Side-chain replacements in a nanobody against ribosomal protein bL21

Target, large ribosomal subunit protein bL21 from the Microgenomates group: MKYAIIATSGTQYKIEENQIITVDKLEGEKDSTGKITSILLVVDDDKIEIGNPTVKNATVEYQIINQYQGDKVRVSKFKAKSRYRKTMGFRAQLTDIKIIKINL

Starting nanobody: QVQLQESGGGLVQAGGSLTLSCAVSGLISSIDLVGWFRQAPGKEREFVAAIRWRLGYTYYTDSVKGRFTISRDNAKNTVFLQMNSLKPEDTAVYYCAAIVRGRVYNIMAEDDYNYWGQGTQVTVSS

Backbone model:
Amino acid sequence: MKYAIIATSGTQYKIEENQIITVDKLEGEKDSTGKITSILLVVDDDKIEIGNPTVKNATVEYQIINQYQGDKVRVSKFKAKSRYRKTMGFRAQLTDIKIIKINL
Amino acid sequence: QVQLQESGGGLVQAGGSLTLSCAVSGLISSIDLVGWFRQAPGKEREFVAAIRWRLGYTYYTDSVKGRFTISRDNAKNTVFLQMNSLKPEDTAVYYCAAIVRGRVYNIMAEDDYNYWGQGTQVTVSS
């Protein structure tokens, strides 16, 4: 049994090798590889490494699957001295990654 | 807020084909991803396939790649799972599930899916 807990966007996620996760934008083109080093916990069968706050020697290797914008979220603003009302759109920049390898 | 209803399950011989449907209703504009999970008797529920609602990207577990195809009918708000070359190991209850208003999540983790259908039984005989 091998898994890691990573921290991203204020959330903790349990991941295993070969899983696909969606994260806030990471730099790179589709099919390029990278590493996550913000790892809070790694479990590898009988070996458990708990971070304080992160596991120093652990990395998670990933491959970029997709780069895209999330769904538009409407944001409204009011100006104090007028009836003007402005609706603005926001799209999160997102990346799908495939977990290739969890390294201790 | 989002309702999911599976249909199309049944008994099929090994090597055969079956199409599952997932009708999606409610707050459809908030859906990020619709996926299929399955649970064989005595096993944990496992990821099968998913499709991004707006963008149409697809994702598959390795054991079904090349045999299963997930798709969406834009006109009917329905997600399909076409299952070809079925094996007895594909016997399971198949669940449709959705991620709503997510931003960062594990596509393959059942705990990240907010809404679930009731399941449809698929039985593949040898």

The site is mostly beta strand. The binder's CDR3 runs along target I20 to D24, CDR2 faces target N66 to D71 and D96, and CDR1 lies near target D71. Numbering is sequential along each chain, with no antibody scheme.

All structures and binding effects here are model predictions, not experimental findings. Each design makes replacements in the reference, the best binder so far, which changes only where stated.

Q: Do Y59S and R103M leave predicted binding unchanged?

A: No, it falls sharply. In the reference, Y59 in CDR2 packs against target I20 and D96 and hydrogen-bonds to target N66 and D96, while R103 in CDR3 forms a salt bridge with target D24. Serine is much shorter than tyrosine and methionine is uncharged, so either could explain why the variant has no reliable pose.

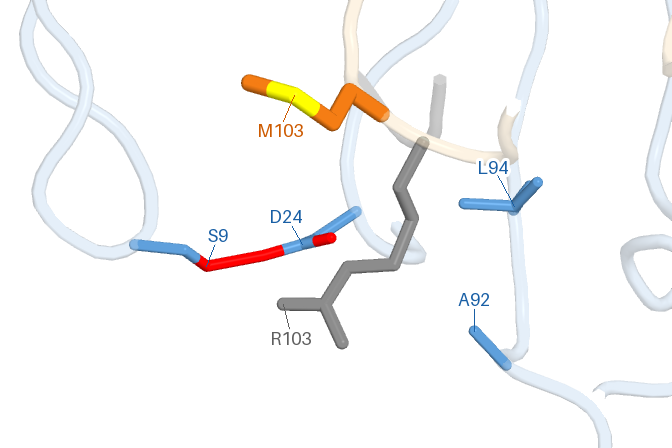
R103M near target D24, A92 and L94, with the old side chain gray, the new one orange and target residues blue. Here and below, any dashes link polar atoms that lie close in one sampled model; the text goes by what most predictions agree on, which may be fewer bonds.

Q: Could you tell me whether the S29D, Y59R variant gains or loses predicted affinity?

A: It loses a great deal and cannot be placed with confidence. S29 in CDR1 only grazes target D71, which an aspartate might repel. Arginine at binder 59 could in principle pair with target D96, but it gives up the ring that rests on target I20.

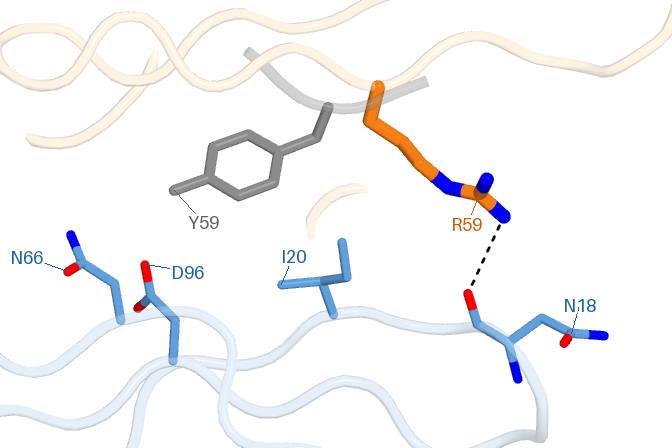
Y59R near target I20, N66 and D96.

Q: Would the Y59V, R103L variant outcompete the reference?

A: No, it is predicted to lose by a wide margin, and its pose is uncertain. Both new side chains are hydrophobic, but valine cannot make tyrosine's hydrogen bonds, and leucine offers no charge to target D24.

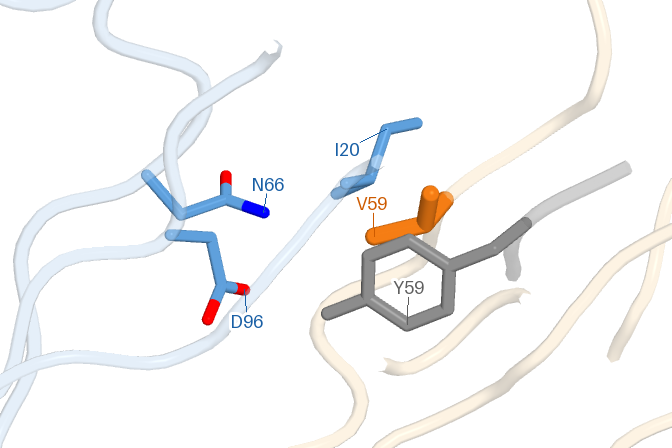
Y59V near target I20, N66 and D96.

Q: What is the likely effect of Y59N with R103Q?

A: A large predicted loss, with no dependable pose. These amides can hydrogen-bond, but they supply neither a ring for target I20 nor a charge for target D24. Polarity alone seems insufficient, though the two effects cannot be separated.

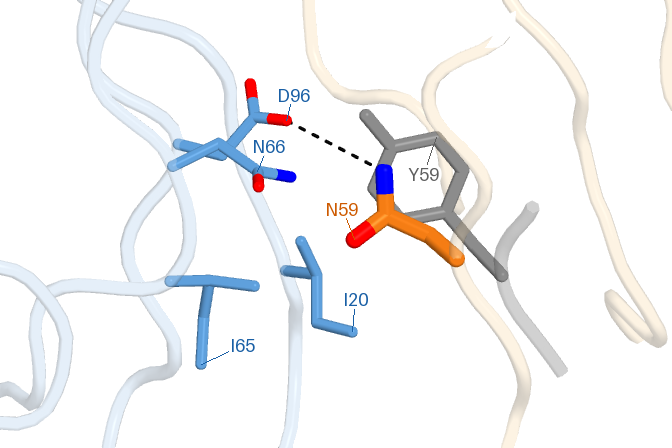
Y59N near target I20, N66 and D96.

Q: Does R52E leave predicted binding unchanged?

A: No, it drops steeply, and no clear pose emerges. R52 in CDR2 hydrogen-bonds to target T22 and Y68, lies against that tyrosine and forms a salt bridge with target D96. Glutamate probably turns that attraction into repulsion.

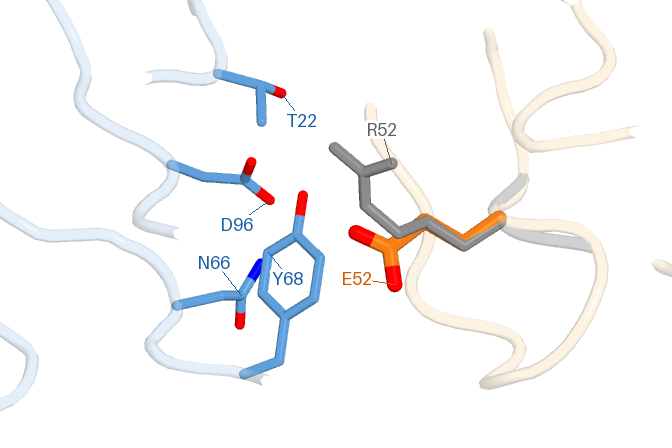
R52E overlaid on the reference pose, near target T22, Y68 and D96.

Q: Does the N106V variant gain or lose predicted affinity?

A: It loses affinity, and its placement is uncertain. N106 in CDR3 hydrogen-bonds to target Q19 and the backbone of target K14, and packs against target I21. Valine is similar in size but has no polar group, which suggests those bonds matter.

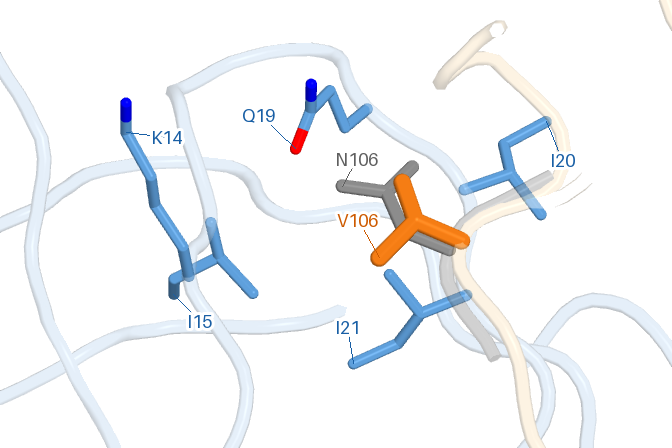
N106V near target K14, Q19 and I21.

Q: Would the D32T, Y57F variant outcompete the reference?

A: Yes, it is predicted to, and it becomes the reference. D32 in CDR1 puts a negative charge near target D71, whereas neutral threonine just brushes it. In CDR2, F57 packs against target N66 and Y68 as tyrosine did, so the hydroxyl looks dispensable. Relief of repulsion is a plausible cause, but neither replacement is tested alone. CDR3 also shifts, with binder Y105 taking over from V104 against target Y13.

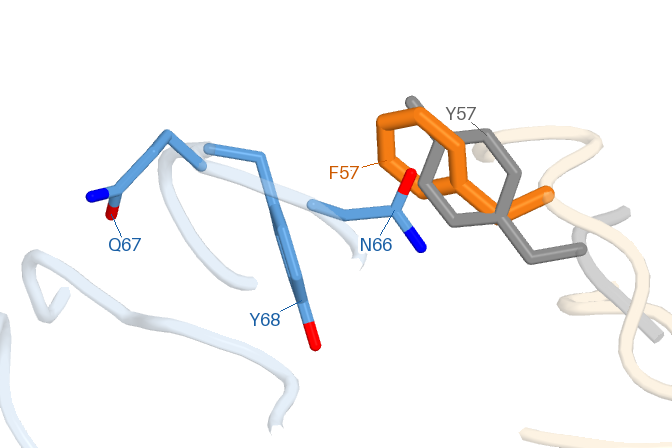
Y57F near target N66, Q67 and Y68.

Q: What is the likely effect of T58K?

A: No real change in predicted binding. Although this CDR2 position lies between two contacting residues, neither threonine nor lysine steadily touches the target, so the added charge has no evident partner.

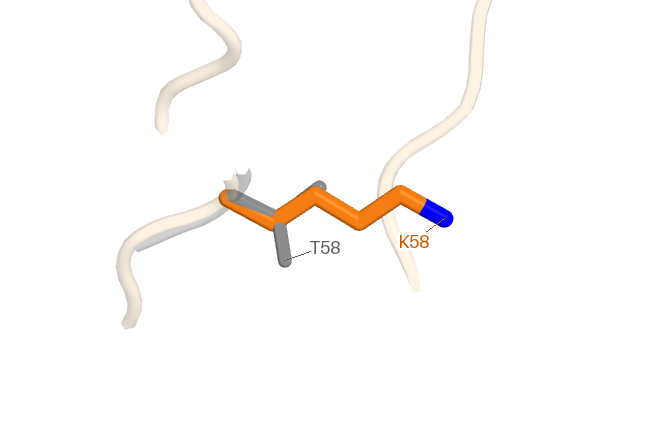
T58K, with no target residue close enough to draw.

Q: Do F57K and I107Q leave predicted binding unchanged?

A: No, it falls sharply, leaving no trustworthy pose. Lysine removes the ring lying against target N66 and Y68. I107 in CDR3 makes a backbone hydrogen bond with target I20. Glutamine could keep that bond, but may be a poorer neighbor for the hydrophobic side chain there.

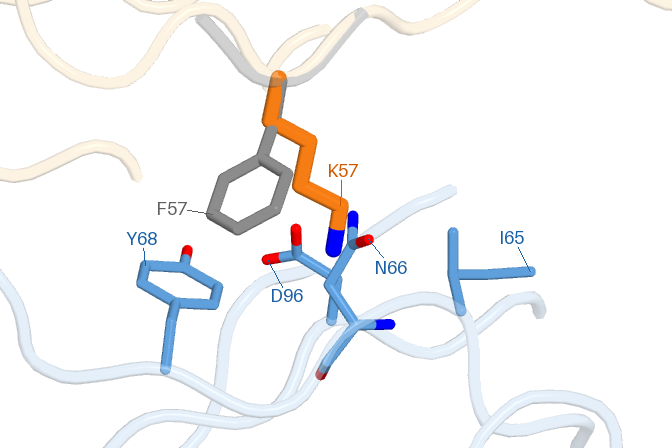
F57K overlaid on the reference pose, near target N66, Y68 and D96.

Q: Could you say whether the V34I, A109L variant gains or loses predicted affinity?

A: It gains affinity and becomes the reference. Binder 34 in CDR1 has no steady target contact before or after, and L109 in CDR3 only just reaches target Q19, so direct contacts explain little. Hydrogen bonds reappear from binder R54 to the backbone of target Q69 and G70, and from binder N106 to target Q19. The larger side chains may help settle the loops.

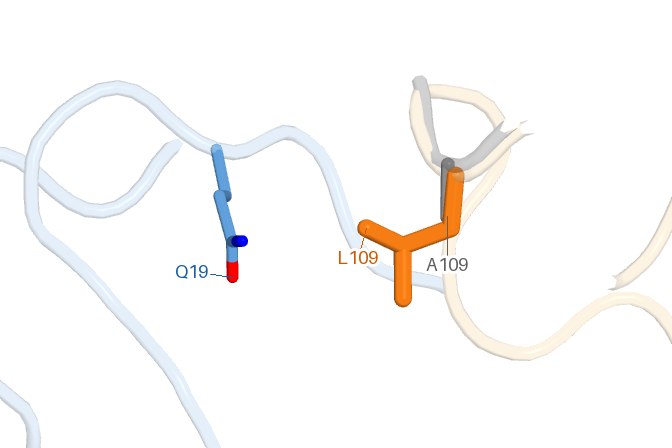
A109L near target Q19.

Q: Would the R54N, R103W variant outcompete the reference?

A: No, it is expected to bind less well. R54 in CDR2 forms a salt bridge with target D71 besides its backbone bonds, while asparagine hardly reaches that residue. W103 packs against target T22 but gives up the salt bridge to target D24. Binder R52 also loses its bridge to target D96, so weaker charge pairing is a likely cause.

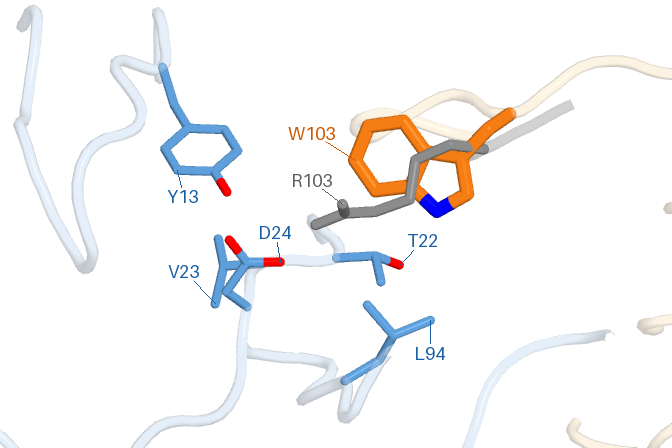
R103W near target T22, D24 and L94.

Q: What is the likely effect of N106A?

A: A predicted loss in binding. Alanine gives up the hydrogen bond to target Q19 and the packing on target I21, and only skims target I20. Neighboring binder I107 loses its packing too. As with valine, the missing amide is a reasonable explanation.

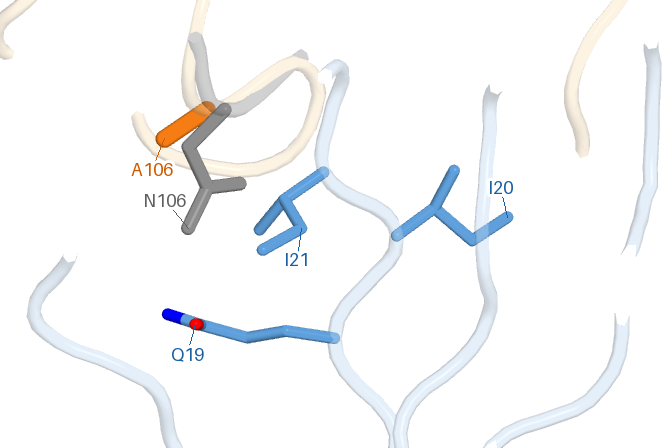
N106A near target Q19, I20 and I21.

Q: Do Y105Q and I107K leave predicted binding unchanged?

A: No, it drops greatly, and the pose is unresolved. In CDR3, Y105 rests against target Y13 and pairs with the backbone of target T22, while I107 packs against target I20. Losing either packing surface could be responsible, and lysine's charge seems ill suited to an isoleucine partner.

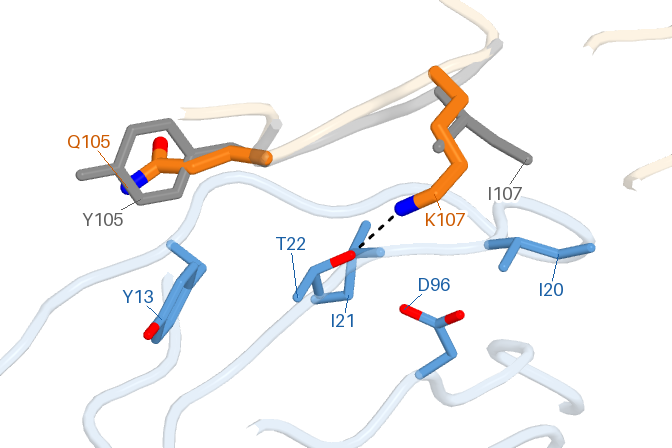
Y105Q and I107K near target Y13, I20 and T22.

Q: Does the R52S, Y59F variant gain or lose predicted affinity?

A: It loses heavily, with no convincing pose. Both original side chains engage target D96, R52 through its charge and Y59 through its hydroxyl. The variant removes both links, so it cannot show whether phenylalanine alone is tolerated.

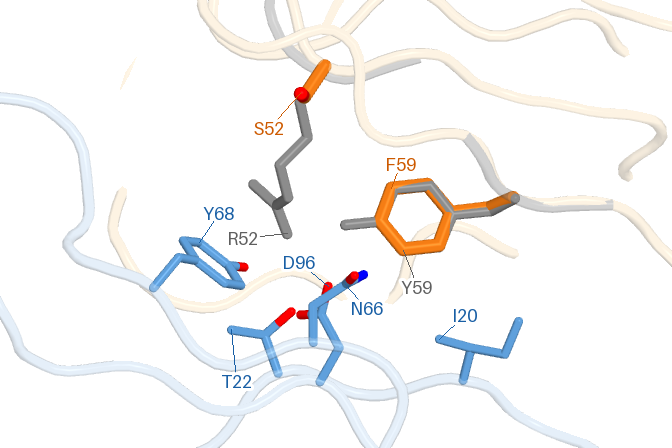
R52S and Y59F overlaid on the reference pose, near target I20, Y68 and D96.

Q: Would the R54S, F57R variant outcompete the reference?

A: No, it is predicted to fall far behind and cannot be reliably positioned. Serine removes the salt bridge to target D71, and arginine replaces the ring against target N66 and Y68. Together with the design containing F57K, this hints that binder 57 prefers a ring to a positive charge.

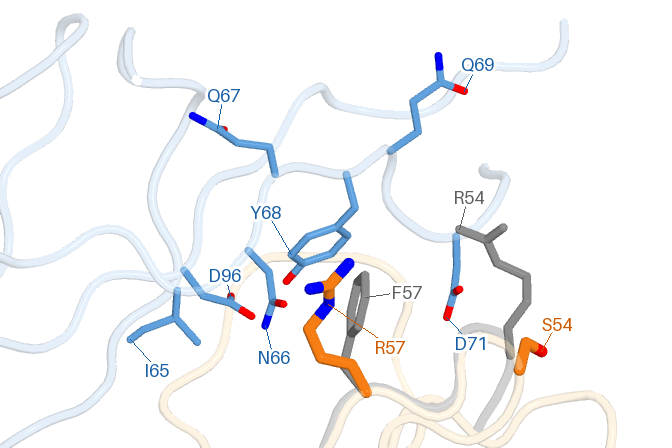
R54S and F57R overlaid on the reference pose, near target N66, Y68 and D71.

Q: What is the likely effect of R52K?

A: Essentially none on predicted binding. Lysine keeps the salt bridge to target D96 and the hydrogen bond to target Y68, but lacks arginine's packing there and its bond to target T22. Set beside R52E, this suggests that positive charge is the main requirement.

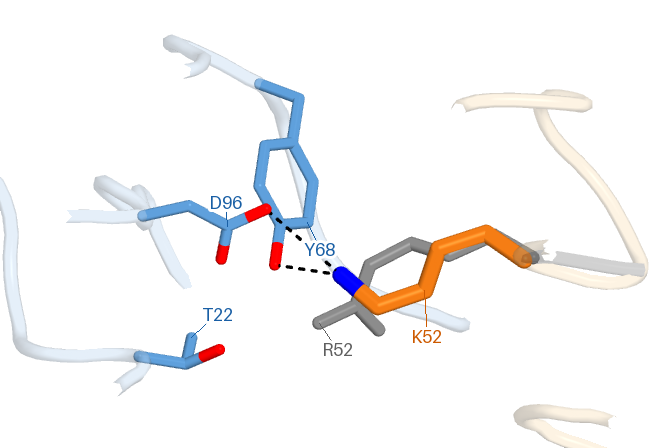
R52K near target T22, Y68 and D96.

Q: Do L55N and Y105R leave predicted binding unchanged?

A: Yes, about unchanged. In CDR2, asparagine keeps only a trace of leucine's packing against target Y68. R105 preserves tyrosine's packing against target Y13 and its backbone bond with target T22. Binder R54 loses its bonds to target Q69, G70 and D71, while binder N106 regains one to the backbone of target K14, so gains and losses may offset.

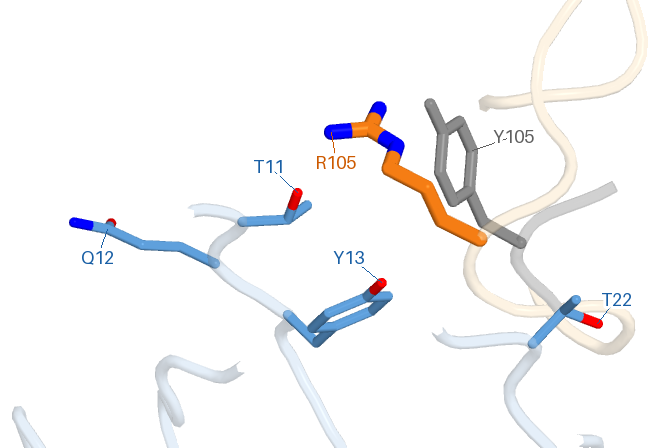
Y105R near target T11, Y13 and T22.

Q: Could you tell me whether the R54S variant gains or loses predicted affinity?

A: It loses affinity. Serine hydrogen-bonds to target D71 and avoids arginine's like charge near target R91, but forfeits the salt bridge and the bonds to the backbone of target Q69 and G70. Arginine's reach and charge seem useful, although the preceding design loses those contacts at no net cost. The milder drop here suggests that F57R adds its own penalty when paired with R54S.

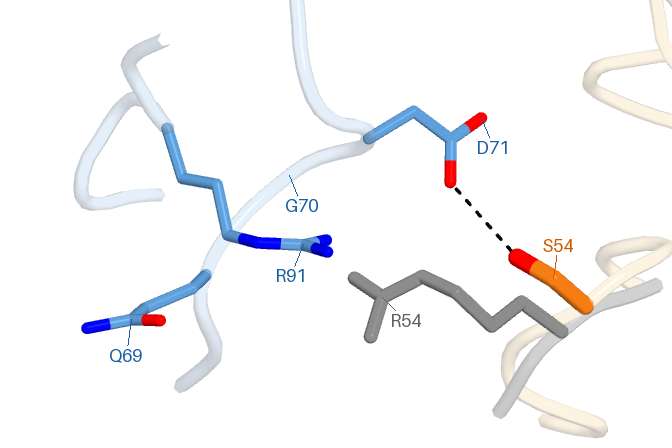
R54S near target Q69, G70, D71 and R91.

Q: Would the V104H variant outcompete the reference?

A: Yes, by a large predicted margin, and it becomes the reference. V104 in CDR3 scarcely meets target T22. Histidine packs against target S9, T11, Y13, V23 and D24 and hydrogen-bonds to that aspartate. Its polar ring appears to fill a recess that valine leaves open, outweighing a few contacts lost elsewhere.

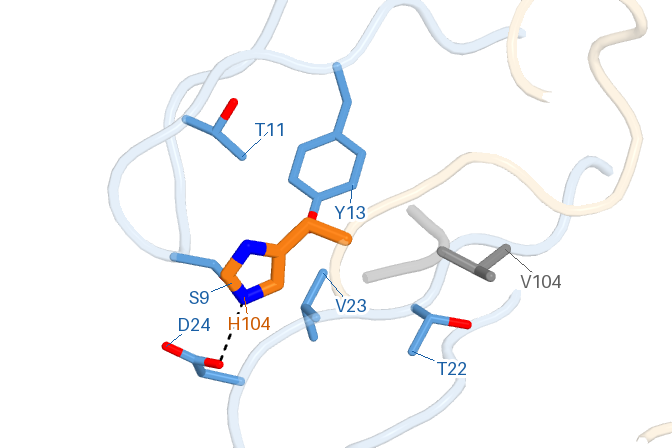
V104H near target S9, T11, Y13, V23 and D24, with the earlier binder overlaid on the variant's pose.

The best design overall carries D32T, V34I, Y57F, V104H and A109L. It is predicted to bind far better than the starting nanobody, with a confidently modelled interface in which binder T32 now hydrogen-bonds to target D71.

Final nanobody: QVQLQESGGGLVQAGGSLTLSCAVSGLISSITLIGWFRQAPGKEREFVAAIRWRLGFTYYTDSVKGRFTISRDNAKNTVFLQMNSLKPEDTAVYYCAAIVRGRHYNIMLEDDYNYWGQGTQVTVSS

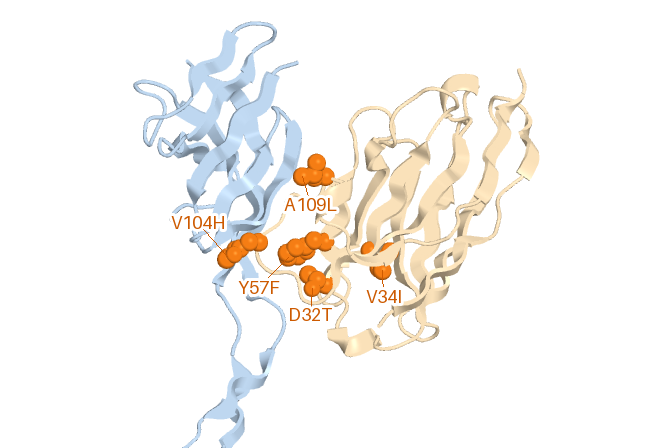
The whole final complex, with the target pale blue, the binder pale orange and side chains that differ from the start as orange spheres.

The predictions favor a binder whose CDR3 pairs backbone to backbone with target I20 and T22 and whose side chains complement the target's aspartates. Single replacements give the clearest guidance: histidine at binder 104 beside target Y13 and D24, arginine or lysine at 52 for target D96, arginine at 54 for target D71, and asparagine at 106 for target K14 and Q19.

With less certainty, because these binder positions change only in pairs, the predictions favor an aromatic ring at 57 against target Y68, tyrosine at 59 between target I20 and D96, arginine at 103 for target D24, and isoleucine at 107 against target I20. Slightly bulkier hydrophobic residues at binder 34 and 109 help as a pair, while 55, 58 and 105 show some tolerance. The changes to avoid are negative charge near target D96 and probably D71, small nonpolar residues at binder 106, and polar or charged substitutes at binder 57 and 107.